The target is the tRNA threonylcarbamoyladenosine biosynthesis protein TsaE, from Candidatus Fraserbacteria.

Target sequence: MAKSKKSQRSTEESLTQSAEETRAFGRKLAGRLRPGDCLLLTGELGAGKTTLVQGLAEGLGLDPKEIISPTFVLIREHDGKIPLFHMDAYRIGNARELLEVGLAEYFQRSGITVIEWGEKVRGSVPSDAIEILLEIVKGDLRRIRLIRPKKS

Starting minibinder: MTIEELKKELEKNGFILEEQKTKRGTIFYKVLLKDGRPPSVMLAKYNEENKEEFKKAIEKEIEKLMKKYKIK

Structure prediction before any mutation:
Amino acid sequence: MAKSKKSQRSTEESLTQSAEETRAFGRKLAGRLRPGDCLLLTGELGAGKTTLVQGLAEGLGLDPKEIISPTFVLIREHDGKIPLFHMDAYRIGNARELLEVGLAEYFQRSGITVIEWGEKVRGSVPSDAIEILLEIVKGDLRRIRLIRPKKS
Amino acid sequence: MTIEELKKELEKNGFILEEQKTKRGTIFYKVLLKDGRPPSVMLAKYNEENKEEFKKAIEKEIEKLMKKYKIK
């Protein structure tokens, strides 16, 4: 029964009941990533995207207090054993312009790229990017779906 | 202060302001350390309507980088 799903696409679902649980999800996720991985975070405002990134940074041994919502900052690099490239695509109007200015460089570097509002740049990232959908269910309850597309 | 004056000030403080203009005319800026150490920061689009906010954002990022790497 369960083995037929392992031969295709991987979709994992988790429920979190607080910001702390969402941060813990990100912390655990860090242990499952490799340098070069790209994560696309999709979710409405307040769904927990930045909280998840704070947890991810913590799991990578970085200071989560350095993960903040940018105003004009598109990509910030966080140096560490495995660098974190944190991007917020909220203000992006044309994703193809990112390719012109070297977005693909980050996917080839030895680090993890995480993109908030990732749906805005889906066509400009590797096809094997990991998608994370964050959904507000109610109150502090969140549904997190981790989708790993086909890997070659 | 003009963008060129800001660029010179950044260079005095150990940074490079790299400018890249797209085919649509959008200008992206990247702040790099001269010695090749991370971090780099790519700032989003400049436009005349947010000129002062954009300048303040660059200055704020420089302050953070200088504190983090203890550069004067």

All structures and binding effects here are model predictions, and experiments might show something different.

Our first mutant has aspartate in place of Leu43 and tryptophan in place of Glu61, and the calculation strongly disfavors it against the starting design, our reference. Both original side chains rest against target Val73, and Glu61 also pairs with target Arg76. The mutant cannot be placed reliably, perhaps because it brings charge to a nonpolar spot while giving up a salt bridge.

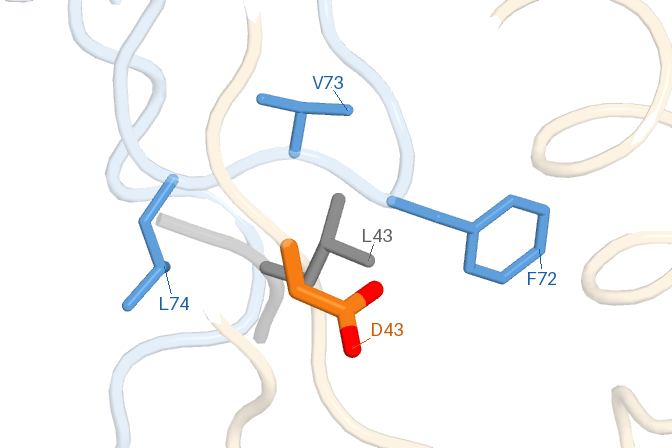
Aspartate in place of Leu43 near target Phe72, Val73 and Leu74, with the old side chain gray, the new orange and the target blue. Only one of the repeated predictions is pictured each time, with dashes for its possible hydrogen bonds; some don't hold up in repeat predictions, and the text doesn't count them.

With asparagine in place of Phe28 and aspartate in place of Asn50, the binder comes out far behind in the prediction. Phe28, on the binder's second strand, covers target Leu74, Glu97, Leu98 and Val101, while Asn50 touches target Phe72. No dependable complex emerges, and a small amide is probably a poor cover for that largely greasy patch.

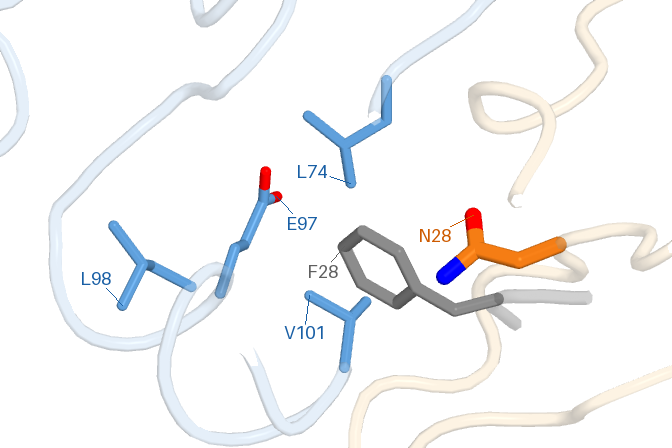
Asparagine in place of Phe28, with target Leu74, Glu97, Leu98 and Val101.

Leucine in place of Pro39 and tyrosine in place of Leu43 leave the prediction about level. The binder shifts: Tyr43 leaves target Val73 for Leu74, Arg91 and Ile92, and a backbone hydrogen bond to target Glu77 passes from binder position 40 to 39. Gains and losses seem to cancel, and we keep the reference.

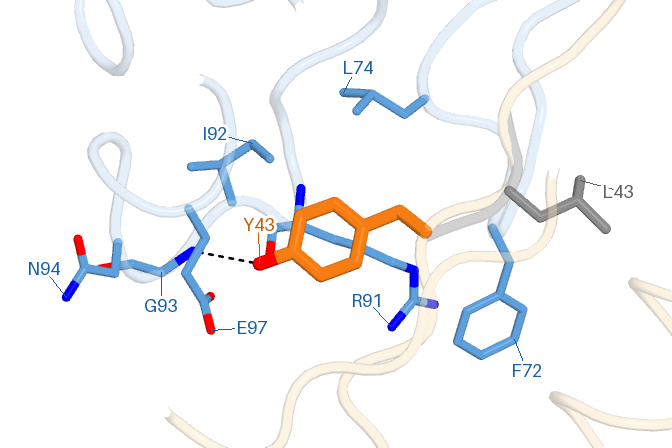
Tyrosine in place of Leu43, with target Phe72, Leu74, Arg91 and Ile92.

Next come methionine in place of Ala44, lysine in place of Tyr46 and glutamate in place of Asn50, a combination the calculation favors. Met44 keeps its backbone bond to target Phe72, adds one to Arg91 and reaches Ile92. Lys46 meets target Arg91, where tyrosine had no lasting contact, and Glu50 forms a salt bridge with that arginine. The three share the credit, and this becomes the reference.

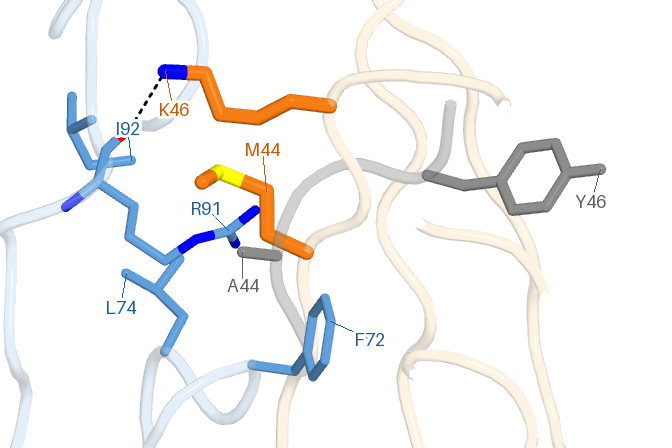
Methionine in place of Ala44 and lysine in place of Tyr46, with target Phe72, Arg91 and Ile92.

Put arginine in place of Thr26 and tyrosine in place of Met44, and we expect a weaker binder. Arg26 turns a hydrogen bond with target Glu97 into a salt bridge, but Tyr44 loses target Ile92 and both backbone bonds. A rigid ring may not fit where flexible methionine does.

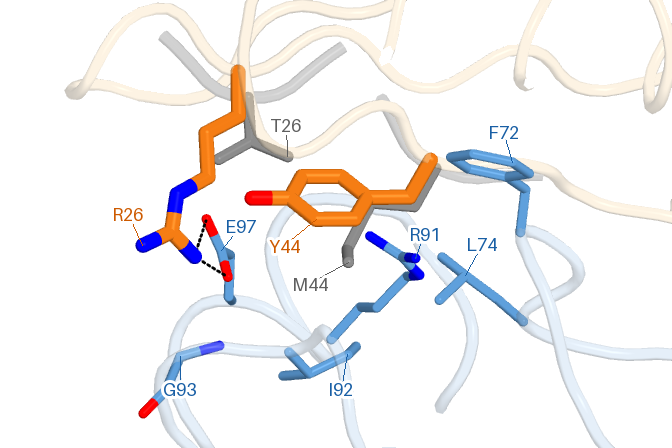
Tyrosine in place of Met44 and arginine in place of Thr26, with target Phe72, Arg91, Ile92 and Glu97.

The mutant with phenylalanine in place of Met42 and valine in place of Leu43 comes out behind in the prediction. Met42, on the binder's third strand, pairs its backbone with target Leu74 and Ile75. Phe42 instead lies against target Phe72 and Val73, while Val43 bonds to the Phe72 backbone, suggesting that the strand has slipped out of register.

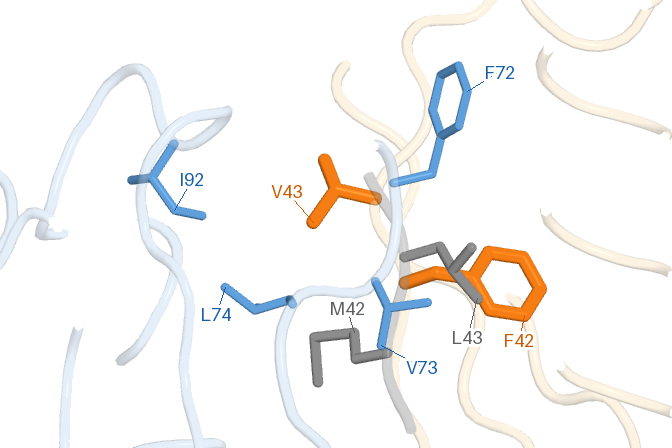
Phenylalanine in place of Met42 and valine in place of Leu43, with the old binder overlaid on the new pose, near target Phe72, Val73 and Leu74.

Isoleucine in place of Gln20, isoleucine in place of Met42 and glutamine in place of Met44 are together disfavored by the calculation. Ile20 cannot make glutamine's hydrogen bond to the target Glu100 backbone, Ile42 drops the backbone bond to target Ile75, and Gln44 lets go of target Ile92. Any of these losses could matter.

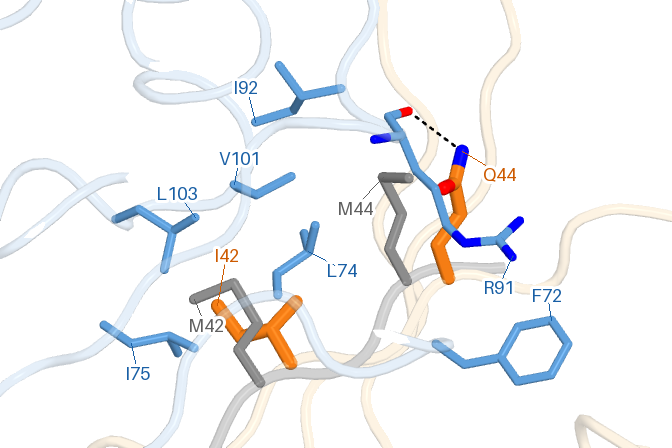
Isoleucine in place of Met42 and glutamine in place of Met44, with target Leu74, Ile75, Arg91 and Ile92.

Now take glutamate in place of Met44 and lysine in place of Glu50: the expected result is weaker binding. Glu44 loses methionine's contacts and sits near the like charge of target Glu97. Lys50 abandons target Phe72 and Arg91. Binder Glu49 picks up the arginine, apparently without making up the difference.

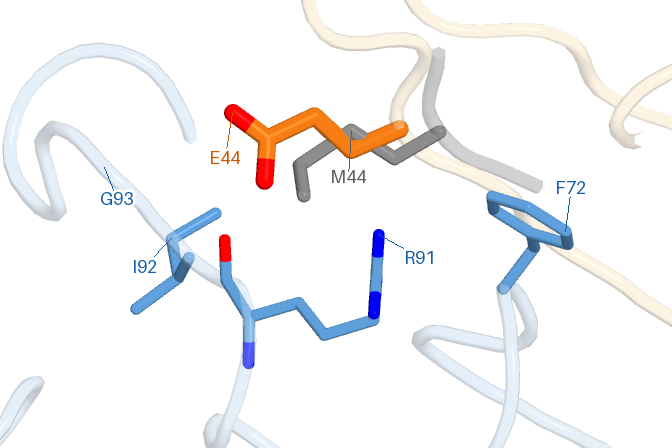
Glutamate in place of Met44, with target Phe72, Arg91 and Ile92.

With histidine in place of Glu50 and valine in place of Ile62, the design falls behind in the prediction. His50 still touches target Phe72 but has no salt bridge to Arg91. Neither residue at binder position 62 steadily touches the target, so the lost charge pair is the likelier cause, though an effect on the binder's own fold is possible.

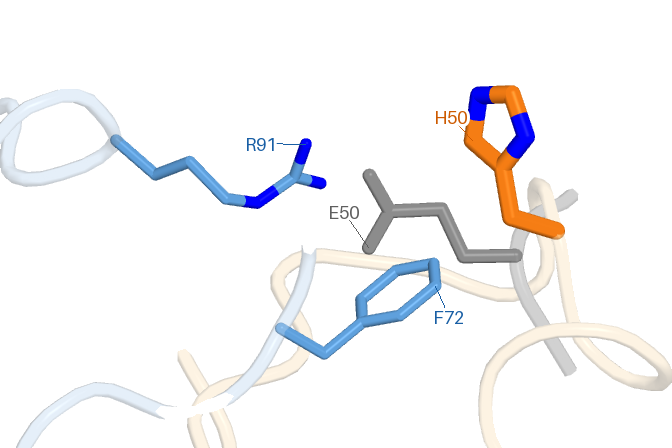
Histidine in place of Glu50, with target Phe72 and Arg91.

Methionine in place of Phe28 and glycine in place of Lys30 are heavily disfavored by the calculation. The binder loses its ring over target Leu74 and Val101, along with a lysine that hydrogen-bonds to the Val101 backbone. Its placement becomes uncertain, and glycine may also loosen the strand itself.

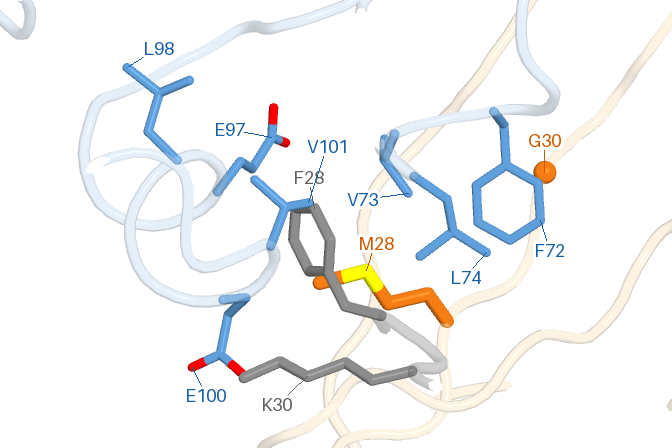
Methionine in place of Phe28 and glycine in place of Lys30, with target Leu74, Glu97, Leu98 and Val101.

A mutant carrying lysine in place of Thr22, asparagine in place of Lys23 and tyrosine in place of Lys30 is expected to be a much weaker binder. Hydrogen bonds from these positions to target Glu97, Glu100 and Val101 disappear, and Asn23 only grazes target Arg96. Binder Phe28 also loses target Leu74, as though this side of the sheet were lifting away.

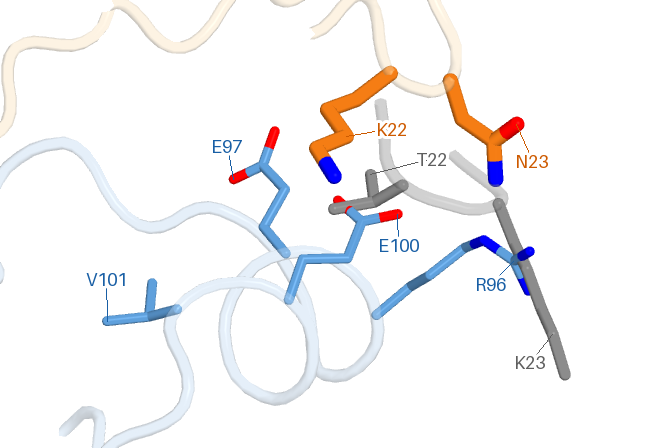
Lysine in place of Thr22 and asparagine in place of Lys23, with target Arg96, Glu97 and Glu100.

On the binder's second helix, aspartate in place of Glu61 and glutamate in place of Lys64 come out behind in the prediction. Asp61 keeps both target Val73 and the salt bridge to Arg76, and Glu64 removes a positive charge near that arginine, though it hardly reaches the target. The contacts do not explain this result.

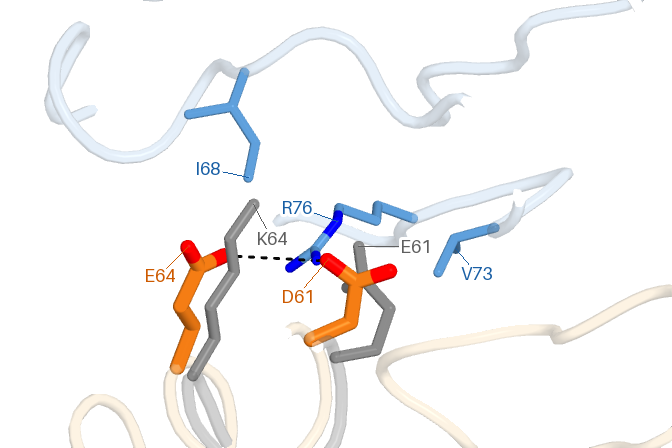
Aspartate in place of Glu61 and glutamate in place of Lys64, with the old binder overlaid on the new pose, near target Ile68, Val73 and Arg76.

The calculation strongly disfavors glutamate in place of Gln20 with glutamine in place of Leu43. Gln20 donates a hydrogen bond to the target Glu100 backbone, which a charged glutamate cannot do, and Leu43 nestles against target Phe72 and Val73, where an amide seems ill suited. No trustworthy pose is available to separate these effects.

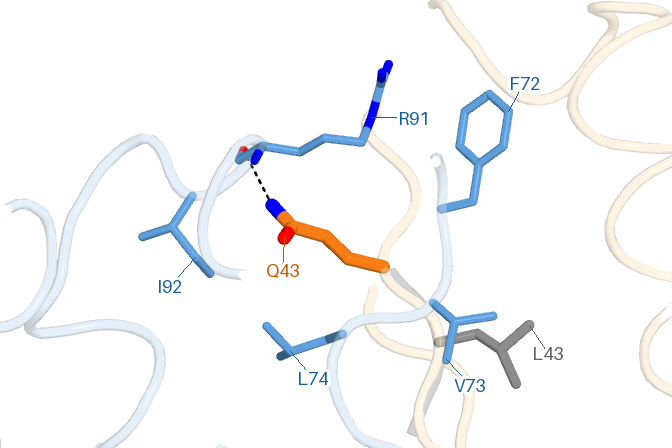
Glutamine in place of Leu43, with target Phe72, Val73 and Leu74.

Leucine in place of Pro38 and threonine in place of Met42 come out ahead in the prediction and give us a new reference. Leu38 touches target Arg109, as proline did. Thr42 loses target Val101 but preserves both backbone bonds to Leu74 and Ile75. Threonine suits strands, which may help, but the contacts show no obvious gain.

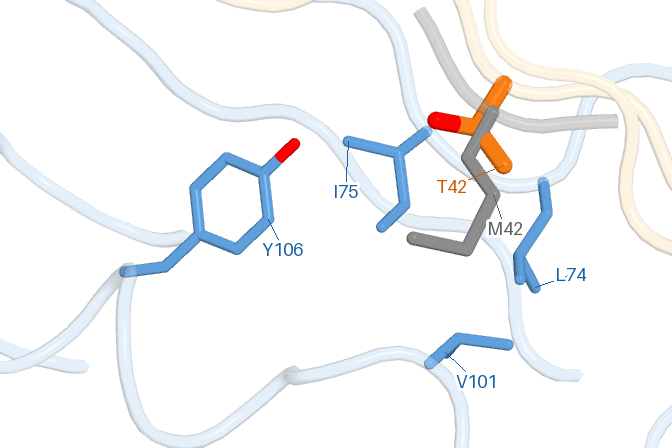
Threonine in place of Met42, with target Leu74, Ile75 and Val101.

With tyrosine in place of Phe28, arginine in place of Thr42 and proline in place of Ala57, we expect a far weaker binder. The model finds no convincing arrangement, and each substitution is suspect: a hydroxyl near target Leu74 and Val101, a long charged chain beside target Ile75, and a proline interrupting the binder helix where it meets target Phe72.

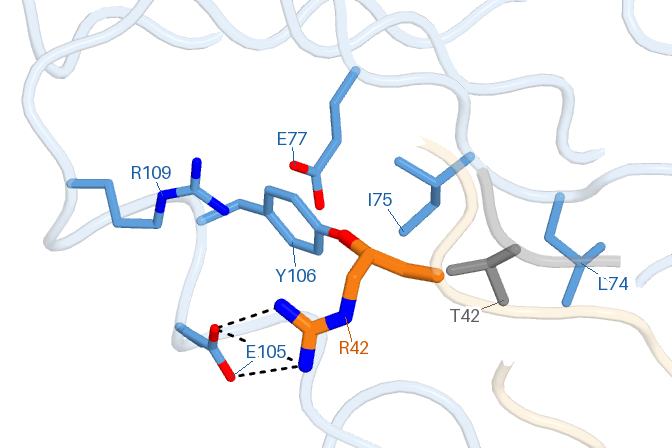
Arginine in place of Thr42, with target Leu74, Ile75, Glu77 and Tyr106.

Arginine in place of Gly36 and alanine in place of Ser40 are favored by the calculation. Glycine had no lasting contact, whereas Arg36 reaches from its loop to form a salt bridge with target Asp79. Ala40 retains the backbone bond to target Glu77, and binder Leu38 gains target Tyr106. The added charge pair plausibly helps, and we carry both substitutions into the reference.

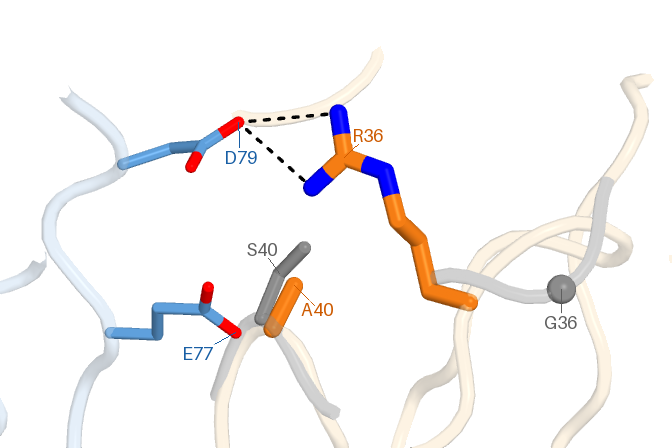
Alanine in place of Ser40 and arginine in place of Gly36, with target Glu77 and Asp79.

Tryptophan in place of Arg37, aspartate in place of Thr42 and tryptophan in place of Lys46 put the design far behind in the prediction, with no reliable docking. Arg37 had no steady partner, but Thr42 pairs with the target strand and Lys46 bonds to the target Arg91 backbone. Aspartate, a poor strand former, may upset that pairing.

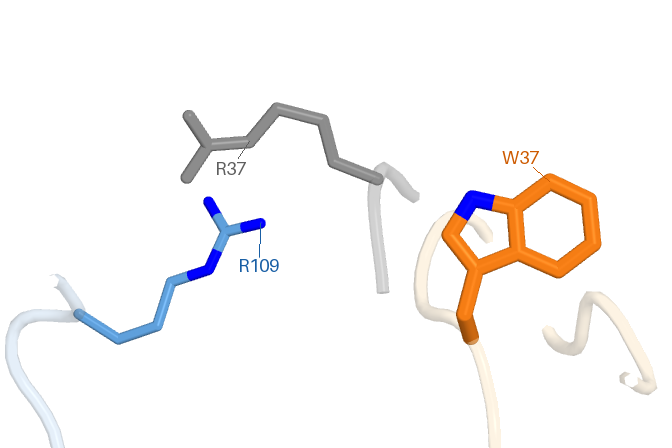
Tryptophan in place of Arg37, laid onto the reference pose beside target Arg109.

Serine in place of Met44 with glutamine in place of Lys68 is expected to bind much more weakly. Ser44 keeps the backbone bond to target Phe72 but loses Arg91 and Ile92, and binder Lys46 stops lying against that arginine. Lys68 only brushed target Glu77 and Asp79, so the shortened side chain at 44 is the likelier cause.

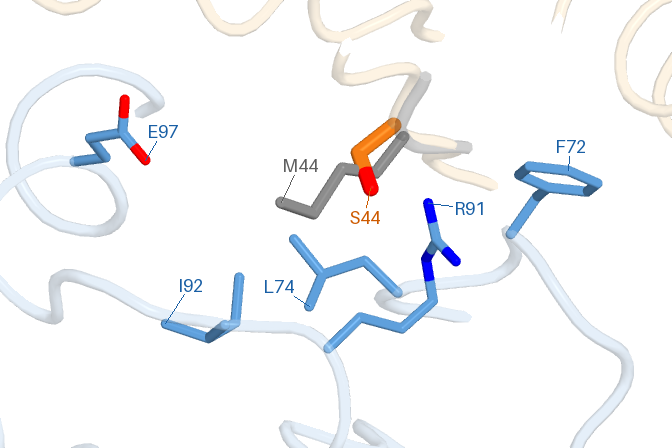
Serine in place of Met44, with target Phe72, Arg91 and Ile92.

Valine in place of Thr22 and proline in place of Lys23 give what we expect to be a stronger binder. Threonine touched only target Glu100, while Val22 also lies against Arg96 and Glu97. Pro23 meets target Arg96, where lysine had no steady contact, and may stiffen the loop. Binder Met44 and Lys46 now engage target Glu97 too, and both substitutions are kept.

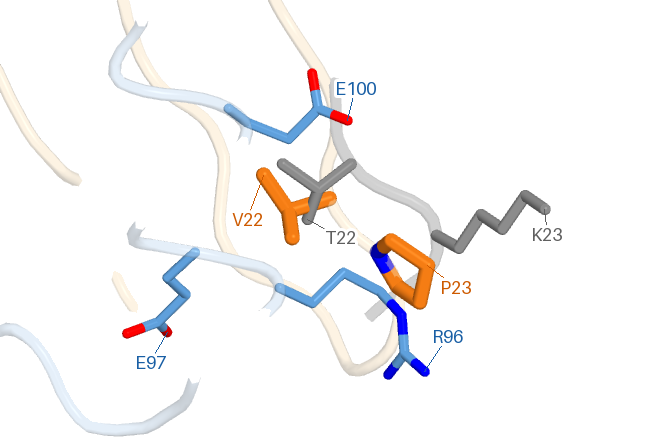
Valine in place of Thr22 and proline in place of Lys23, with target Arg96, Glu97 and Glu100.

That mutant is the best overall, far ahead of the start in the prediction and with a confidently modelled interface.

Its sequence: MTIEELKKELEKNGFILEEQKVPRGTIFYKVLLKDRRLPAVTLMKKNEEEKEEFKKAIEKEIEKLMKKYKIK

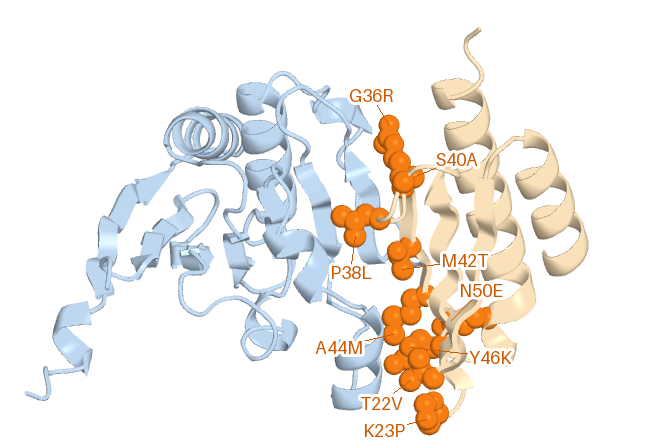
The final complex, with the target pale blue, the binder pale orange and side chains that differ from the start as orange spheres.

So what does this target want? Substitutions always came in groups, so individual preferences are inferences. The predictions favor a binder strand, positions 40 to 44, whose backbone pairs with target Phe72, Leu74, Ile75 and Glu77. It does best with threonine at 42, a hydrophobic residue such as leucine at 43, and flexible methionine at 44 reaching target Ile92. Around it, the binder's Phe28 covers target Leu74 and Val101, Val22 and Pro23 meet the helix at target Arg96, Leu38 touches target Tyr106, and the second helix cradles target Phe72.

At the rim, the predictions favor complementary charges: binder Arg36 for target Glu77 and Asp79, Lys46 for Glu97, Glu50 for Arg91, and Glu61 for Arg76. They also favor keeping binder Gln20 and Lys30 as hydrogen-bond donors around target Glu100. They argue against bulky rings or charges at binder position 42, aspartate or glutamine at 43, replacing Phe28 or Met44, and anything that costs the strand its backbone pairing.